# Reshaping a Minibinder for a DUF4440 Protein

The target was a DUF4440 domain-containing protein from Lewinellaceae.

Target sequence: MLKKILLPAILLAATCACKNTTQPTSGPDPQPTTTPAQDQAAAQQLIQDIFDNVWSGTDTSYVSRYQTEDFVLLEHGEIWTNDTIRNYQLRKLANARPDQDRRLNSFDFFRAEQNGDEIWMAYHNRGHWVNTEGDTTFSMGWLESAVAKRYEEGWKLRMMHSTRLPR

Starting minibinder: EPGYLKRIEKAKSFDEALDEMEKVIRELQEEGLETGLPSLAIAEMYDAYRYAKSATKLTEEEAQKVKDLFEKLLEEFEKEISQ

All structures and binding effects described here were computed, and none is an experimental result.

## Trial 1

P38R + E44W changed binder helix 3. The starting design had no reliable pose on the target, so neither original residue had known partners. Compared with the start, the variant showed a predicted loss of affinity. Its pose was also uncertain, leaving no contacts to explain the drop.

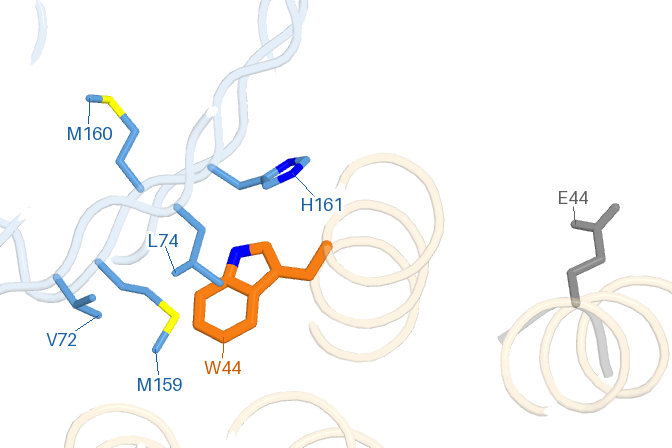
E44W near target V72, L74 and M159–H161, with the old binder laid onto the new pose (old side chain gray, new one orange, target residues blue). Only one of the repeated predictions is pictured each time, with dashes for its possible hydrogen bonds; the text goes by what most predictions agree on, which may be fewer bonds.

## Trial 2

P38K replaced the same proline, this time alone. The modelled grip was looser than before, and the binder remained unplaced. Removing a proline can alter how a helix begins, but that explanation was only a guess.

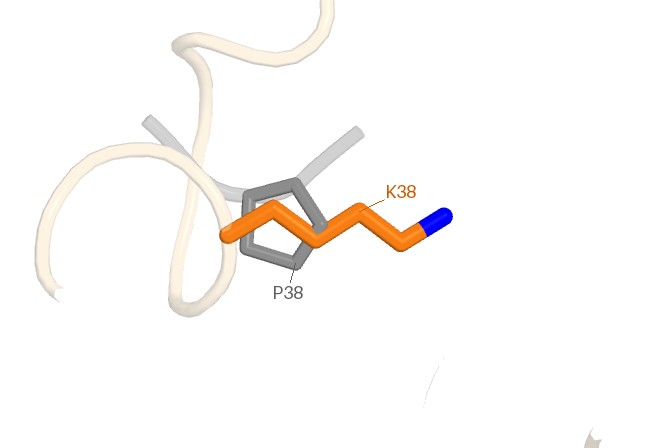
P38K, with the old binder laid onto the new pose and no target residue close enough to draw.

## Trial 3

Q29M + R50K exchanged a polar side chain in binder helix 2 for a hydrophobic one and swapped one positive residue for another in helix 3. Neither had established contacts. With both installed, the design was predicted to be an inferior binder, and no clear pose emerged to show why.

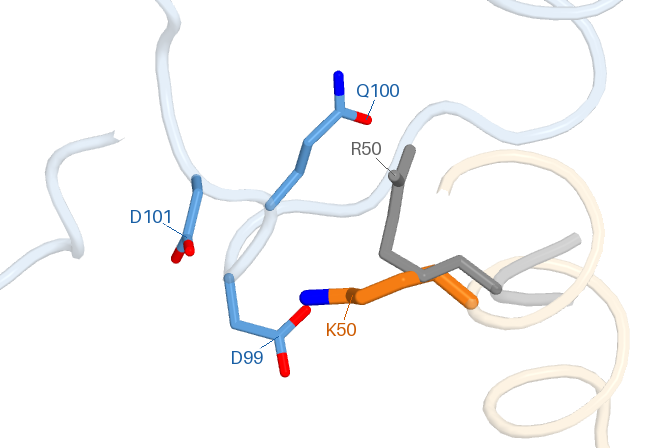
R50K near target D99, Q100 and D101, with the old binder laid onto the new pose.

## Trial 4

S39R + L40M changed neighbors early in binder helix 3, both without known partners. Computed affinity fell relative to the start. The docking stayed ambiguous, and neither substitution could be singled out.

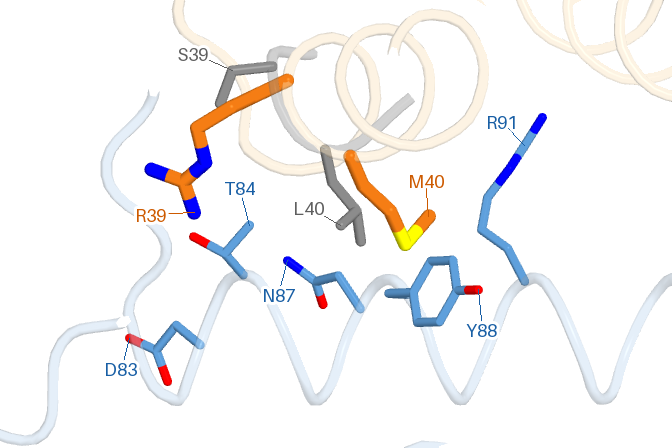
S39R + L40M near target T84, Y88 and R91, with the old binder laid onto the new pose.

## Trial 5

P38T + S54T put threonine toward each end of binder helix 3, again at sites with no defined contacts. The predicted hold on the target weakened, and the pose remained unresolved. Threonine's branched side chain tends to suit helices poorly, which may have contributed.

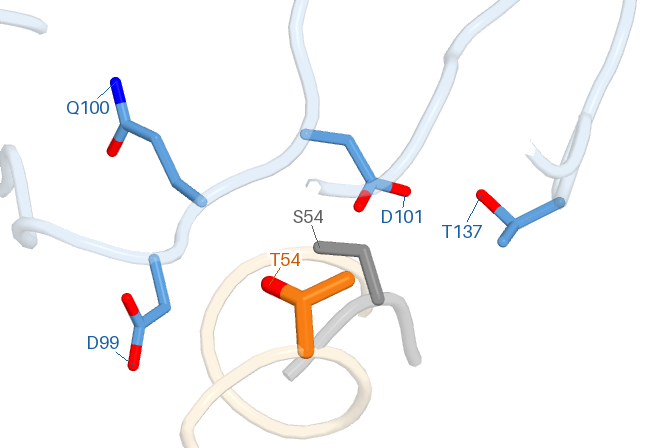
S54T with target D99, Q100, D101 and T137.

## Trial 6

Q29R + L69Q added a charge to binder helix 2 and made a leucine in helix 4 polar. Neither residue had an identified partner. The result was expected to be a poorer binder, for reasons its uncertain pose could not reveal. The starting design remained the current lead.

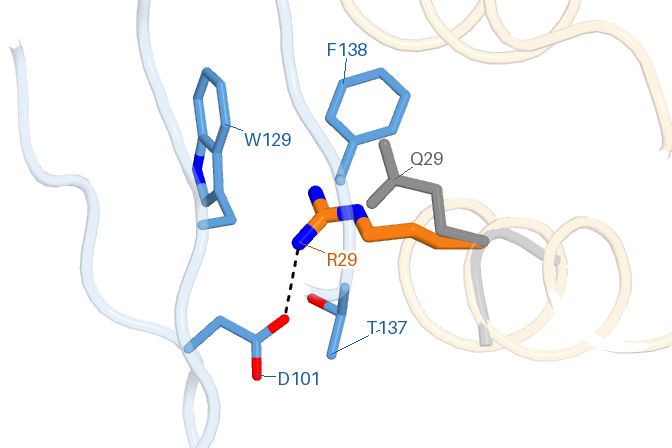
Q29R near target D101, W129, T137 and F138, with the old binder laid onto the new pose.

## Trial 7

Y46F removed the hydroxyl from a tyrosine in binder helix 3 whose contacts were unknown. Compared with the current lead, the variant showed a predicted gain in affinity, and it took over as the lead.

A defined pose now appeared, with F46 resting against W129, F138 and M140 on the target's strands. These side chains form a hydrophobic patch. Phenylalanine probably suited it because the ring could be buried without stripping water from a hydroxyl.

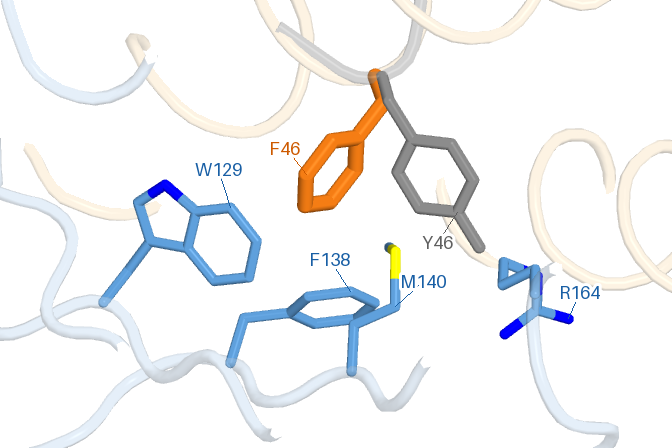
Y46F with target W129, F138, M140 and R164.

## Trial 8

E34K + K53R reversed a charge in binder helix 2 and exchanged lysine for arginine in helix 3. Neither old residue touched the target consistently. The computed grip was tighter than before, and both substitutions were carried forward.

K34 still made no lasting contact, while R53 lay against target F138. Arginine's flat guanidinium group can pair well with an aromatic ring, but the two changes were not tested separately.

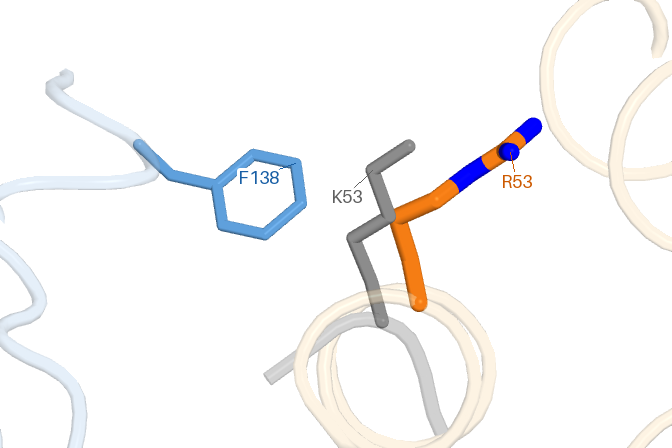
K53R with target F138.

## Trial 9

R50Y + S54M changed binder helix 3. R50 had formed a salt bridge with D101 in a target loop and leaned on W129 and F138, while S54 also touched D101. With these installed, the design was predicted to be a far inferior binder.

The defined pose disappeared. Arginine can offer both a charge for aspartate and a long stem for aromatic packing, and losing that combination was a plausible cause. The bulkier methionine may also have interfered.

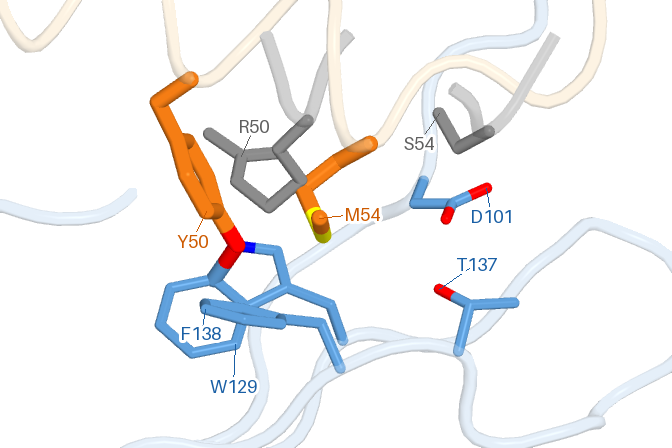
R50Y + S54M with target D101, W129, T137 and F138.

## Trial 10

L33E + L40Q made two binder leucines polar. L33, in helix 2, had touched target H76 and R164. L40 had nestled against target W80 and Y88, its backbone hydrogen-bonded to target E78. Predicted affinity fell sharply against the current lead.

The variant had no dependable pose. Lost hydrophobic packing was a likely reason, though the blame could not be divided between the sites.

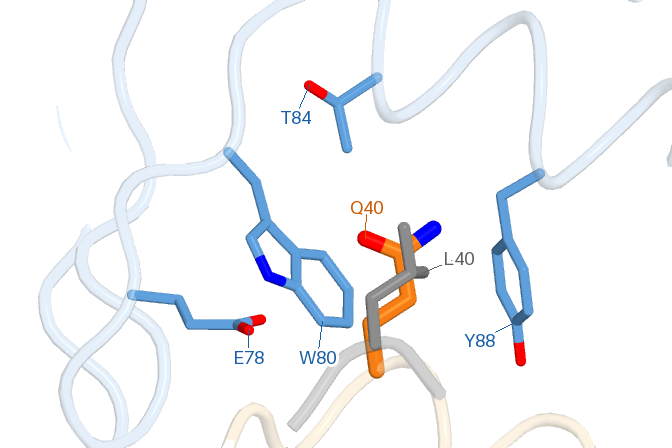
L40Q near target E78, W80, T84 and Y88, with the variant laid onto the earlier design's pose.

## Trial 11

S39R was tried alone. Binder S39 had hydrogen-bonded to the backbone of target E75 and, through both its side chain and backbone, to target E78. The modelled grip was much looser than before.

The binder no longer settled in one place. Arginine might seem a natural partner for glutamates, but in this version of the binder it apparently could not replace serine's short-range hydrogen bonds.

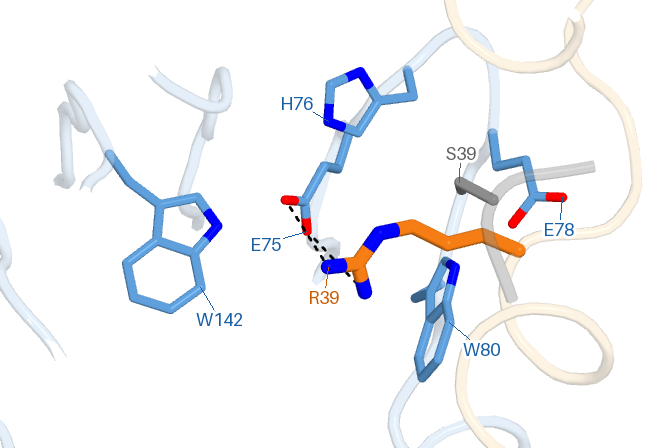
S39R with target E75, H76, E78, W80 and W142.

## Trial 12

S54H + L73W enlarged two binder residues. S54 had sat against target D101, while L73, in helix 4, made no regular contact with the target. The design was expected to be a much weaker binder.

Its pose became uncertain. Histidine may have crowded the target loop, or tryptophan may have disturbed the binder's own helical packing.

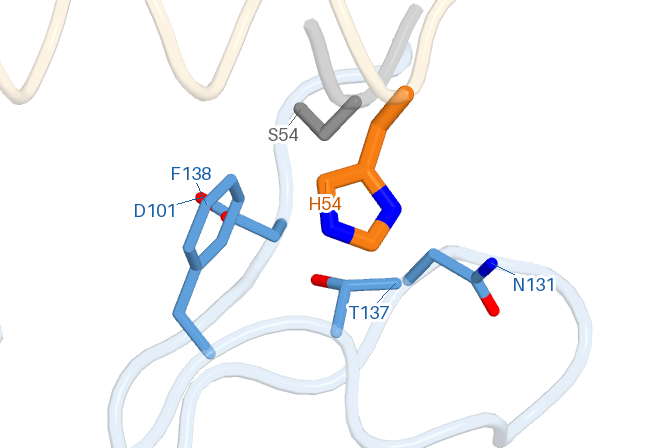
S54H near target D101, N131, T137 and F138, with the variant laid onto the earlier design's pose.

## Trial 13

L33I + L40V kept both binder sites hydrophobic but changed their shapes. The leucines had touched target H76 and R164, and W80 and Y88, respectively. Relative to the current lead, the variant showed a large computed loss of affinity.

No reliable pose survived. Together with trial 10, this suggested that at least one site needed leucine's shape as well as its hydrophobicity. Isoleucine and valine branch nearer the backbone and are less comfortable in helices.

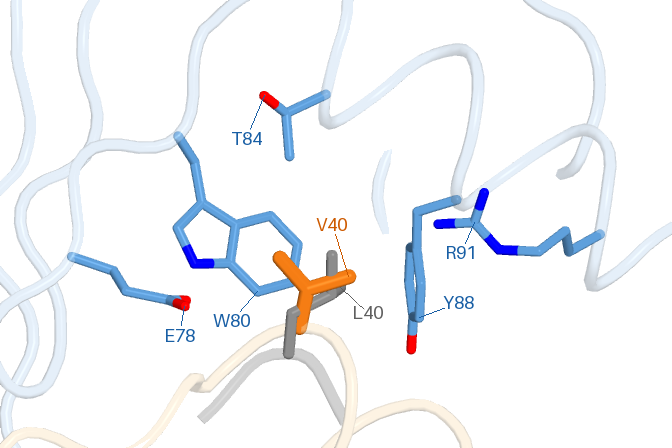
L40V with target E78, W80, T84, Y88 and R91.

## Trial 14

F46Y + S54H restored the binder's original tyrosine and revisited histidine at 54. In the current lead, F46 lay on target W129 and M140, and S54 touched D101. The predicted hold on the target was far looser, and the pose was lost.

This agreed with trial 7's preference for phenylalanine, although S54H could also have contributed.

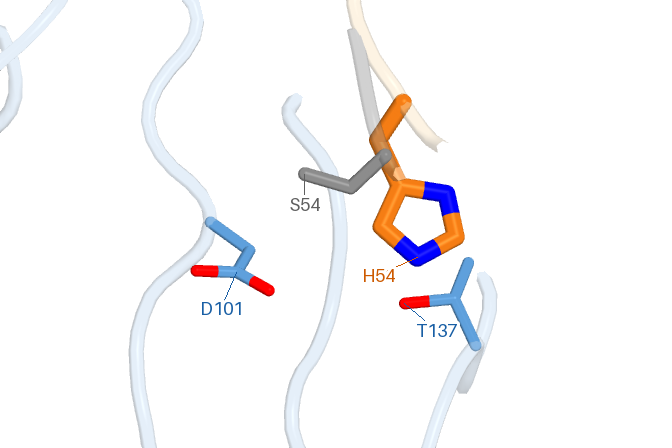
S54H with target D101 and T137.

## Trial 15

S39R + A52G combined two changes in binder helix 3. S39 had hydrogen-bonded to target E75 and E78, while A52 had no persistent target contact. With both installed, the design was predicted to be a far superior binder and became the current lead.

The pose shifted. R39 kept the backbone hydrogen bond to target E78, gained one to the backbone of H76, and rested against both residues. In binder helix 1, Y4 and L5 formed backbone hydrogen bonds to target N95, which L5 also pressed against. Binder Q29, F46 and Y51 gave up contacts with target R164, W129 and Q100, respectively.

S39R alone had been strongly unfavorable on the same lead, so A52G made the difference in its presence, despite G52 having no stable target contact. Removing a methyl group may have let the helices resettle to accommodate arginine. A52G was never tested alone.

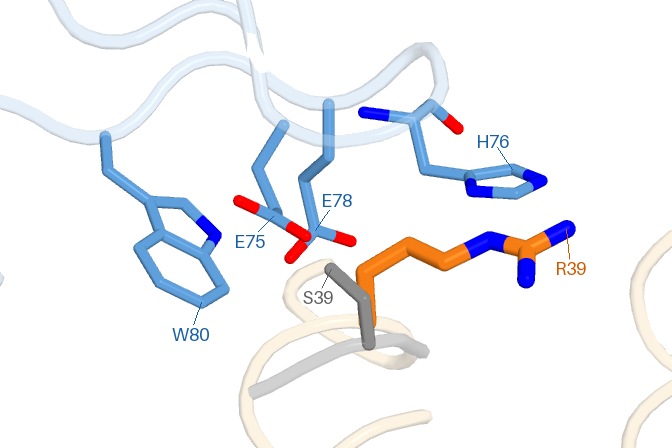
S39R with target E75, H76, E78 and W80.

## Trial 16

F46G + R50M removed a ring and a charge from binder helix 3. F46 had contacted target F138, M140 and R164, while R50 bridged to D101 and lay along W129 and F138. Modelled affinity dropped steeply from the current lead.

The binder lost its defined placement. Glycine offered nothing to cover the hydrophobic patch and methionine could not form the salt bridge, so either might have been responsible.

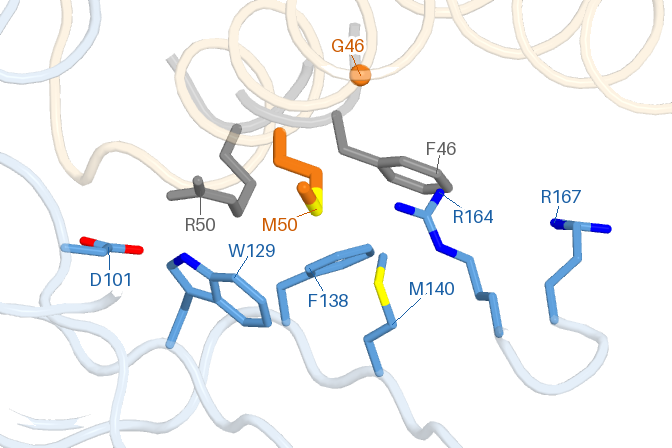
F46G + R50M with target D101, W129, F138, M140, R164 and R167.

## Trial 17

Y4A + E44A trimmed two binder residues facing a target helix. Y4 had leaned on R91 and made a backbone hydrogen bond to N95, while E44 touched Y88 and formed a salt bridge with R91. The computed grip was much looser than before.

A4 lost regular contact, and A44 only grazed Y88. The pose moved, breaking the binder's L5 hydrogen bond and K6 contact with target N95, along with the R50 bridge to D101. Binder E9 gained a salt bridge to target R97 and L40 reached T84, evidently too little to compensate. The original pair probably helped hold the whole binder in position.

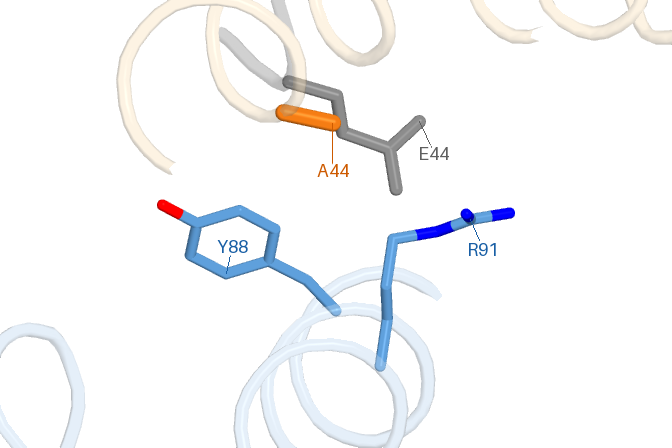
E44A with target Y88 and R91.

## Trial 18

L5T + P38F changed binder L5, which had touched and hydrogen-bonded to target N95, and P38, which only brushed target E78. The design was expected to be a far poorer binder, and it had no clear pose.

Threonine may have weakened the N95 contact. Proline may also have mattered structurally, since every variant replacing it fared worse, though usually alongside another substitution.

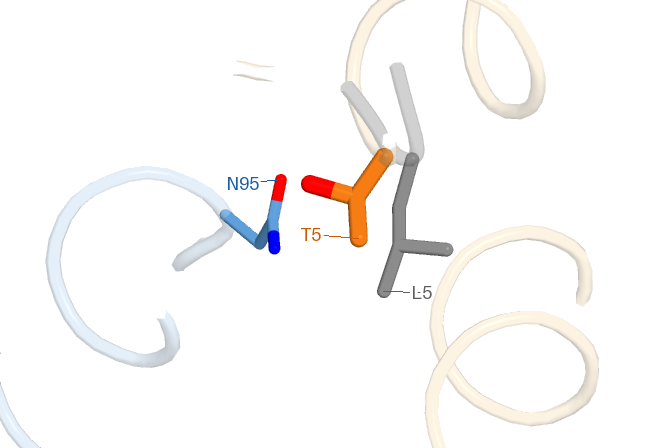
L5T near target N95, with the variant laid onto the earlier design's pose.

## What this target wants

The best design came from trial 15 and carried E34K + S39R + Y46F + A52G + K53R. It had a confidently modelled interface and was predicted to bind far better than the start.

Final sequence: EPGYLKRIEKAKSFDEALDEMEKVIRELQEEGLKTGLPRLAIAEMFDAYRYGRSATKLTEEEAQKVKDLFEKLLEEFEKEISQ

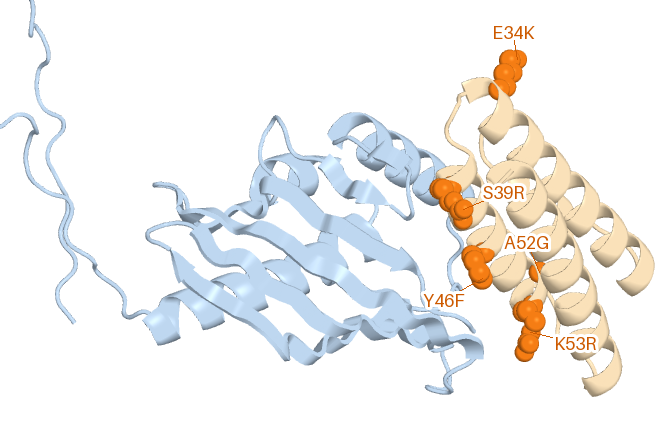
The final complex, with the target pale blue, the binder pale orange and side chains that differ from the start as orange spheres.

The predictions favored an interface built around binder helix 3. Position 46 called for a hydrophobic ring, phenylalanine rather than tyrosine, against target F138 and M140. Arginine suited position 50, pairing with target D101 while covering W129 and F138. Leucine suited position 40, against target W80 and Y88, and a small serine at 54 hydrogen-bonded to target R97. Arginine at 39, beside target H76 and E78, was favored only together with glycine at 52.

Around that center, binder E31 and E44 supplied negative charges for target R91, binder D47 hydrogen-bonded to Y88, and the binder's own E78 paired with target R164. Aromatic Y4 rested on target R91, and binder residues 4 to 6 met N95.

The predictions argued against replacing P38, making the leucines at 33 and 40 polar or β-branched, enlarging S54, removing the charge at 50, or trimming Y4 and E44. Most of those warnings came from paired substitutions, so they applied more firmly to the combinations than to any single position.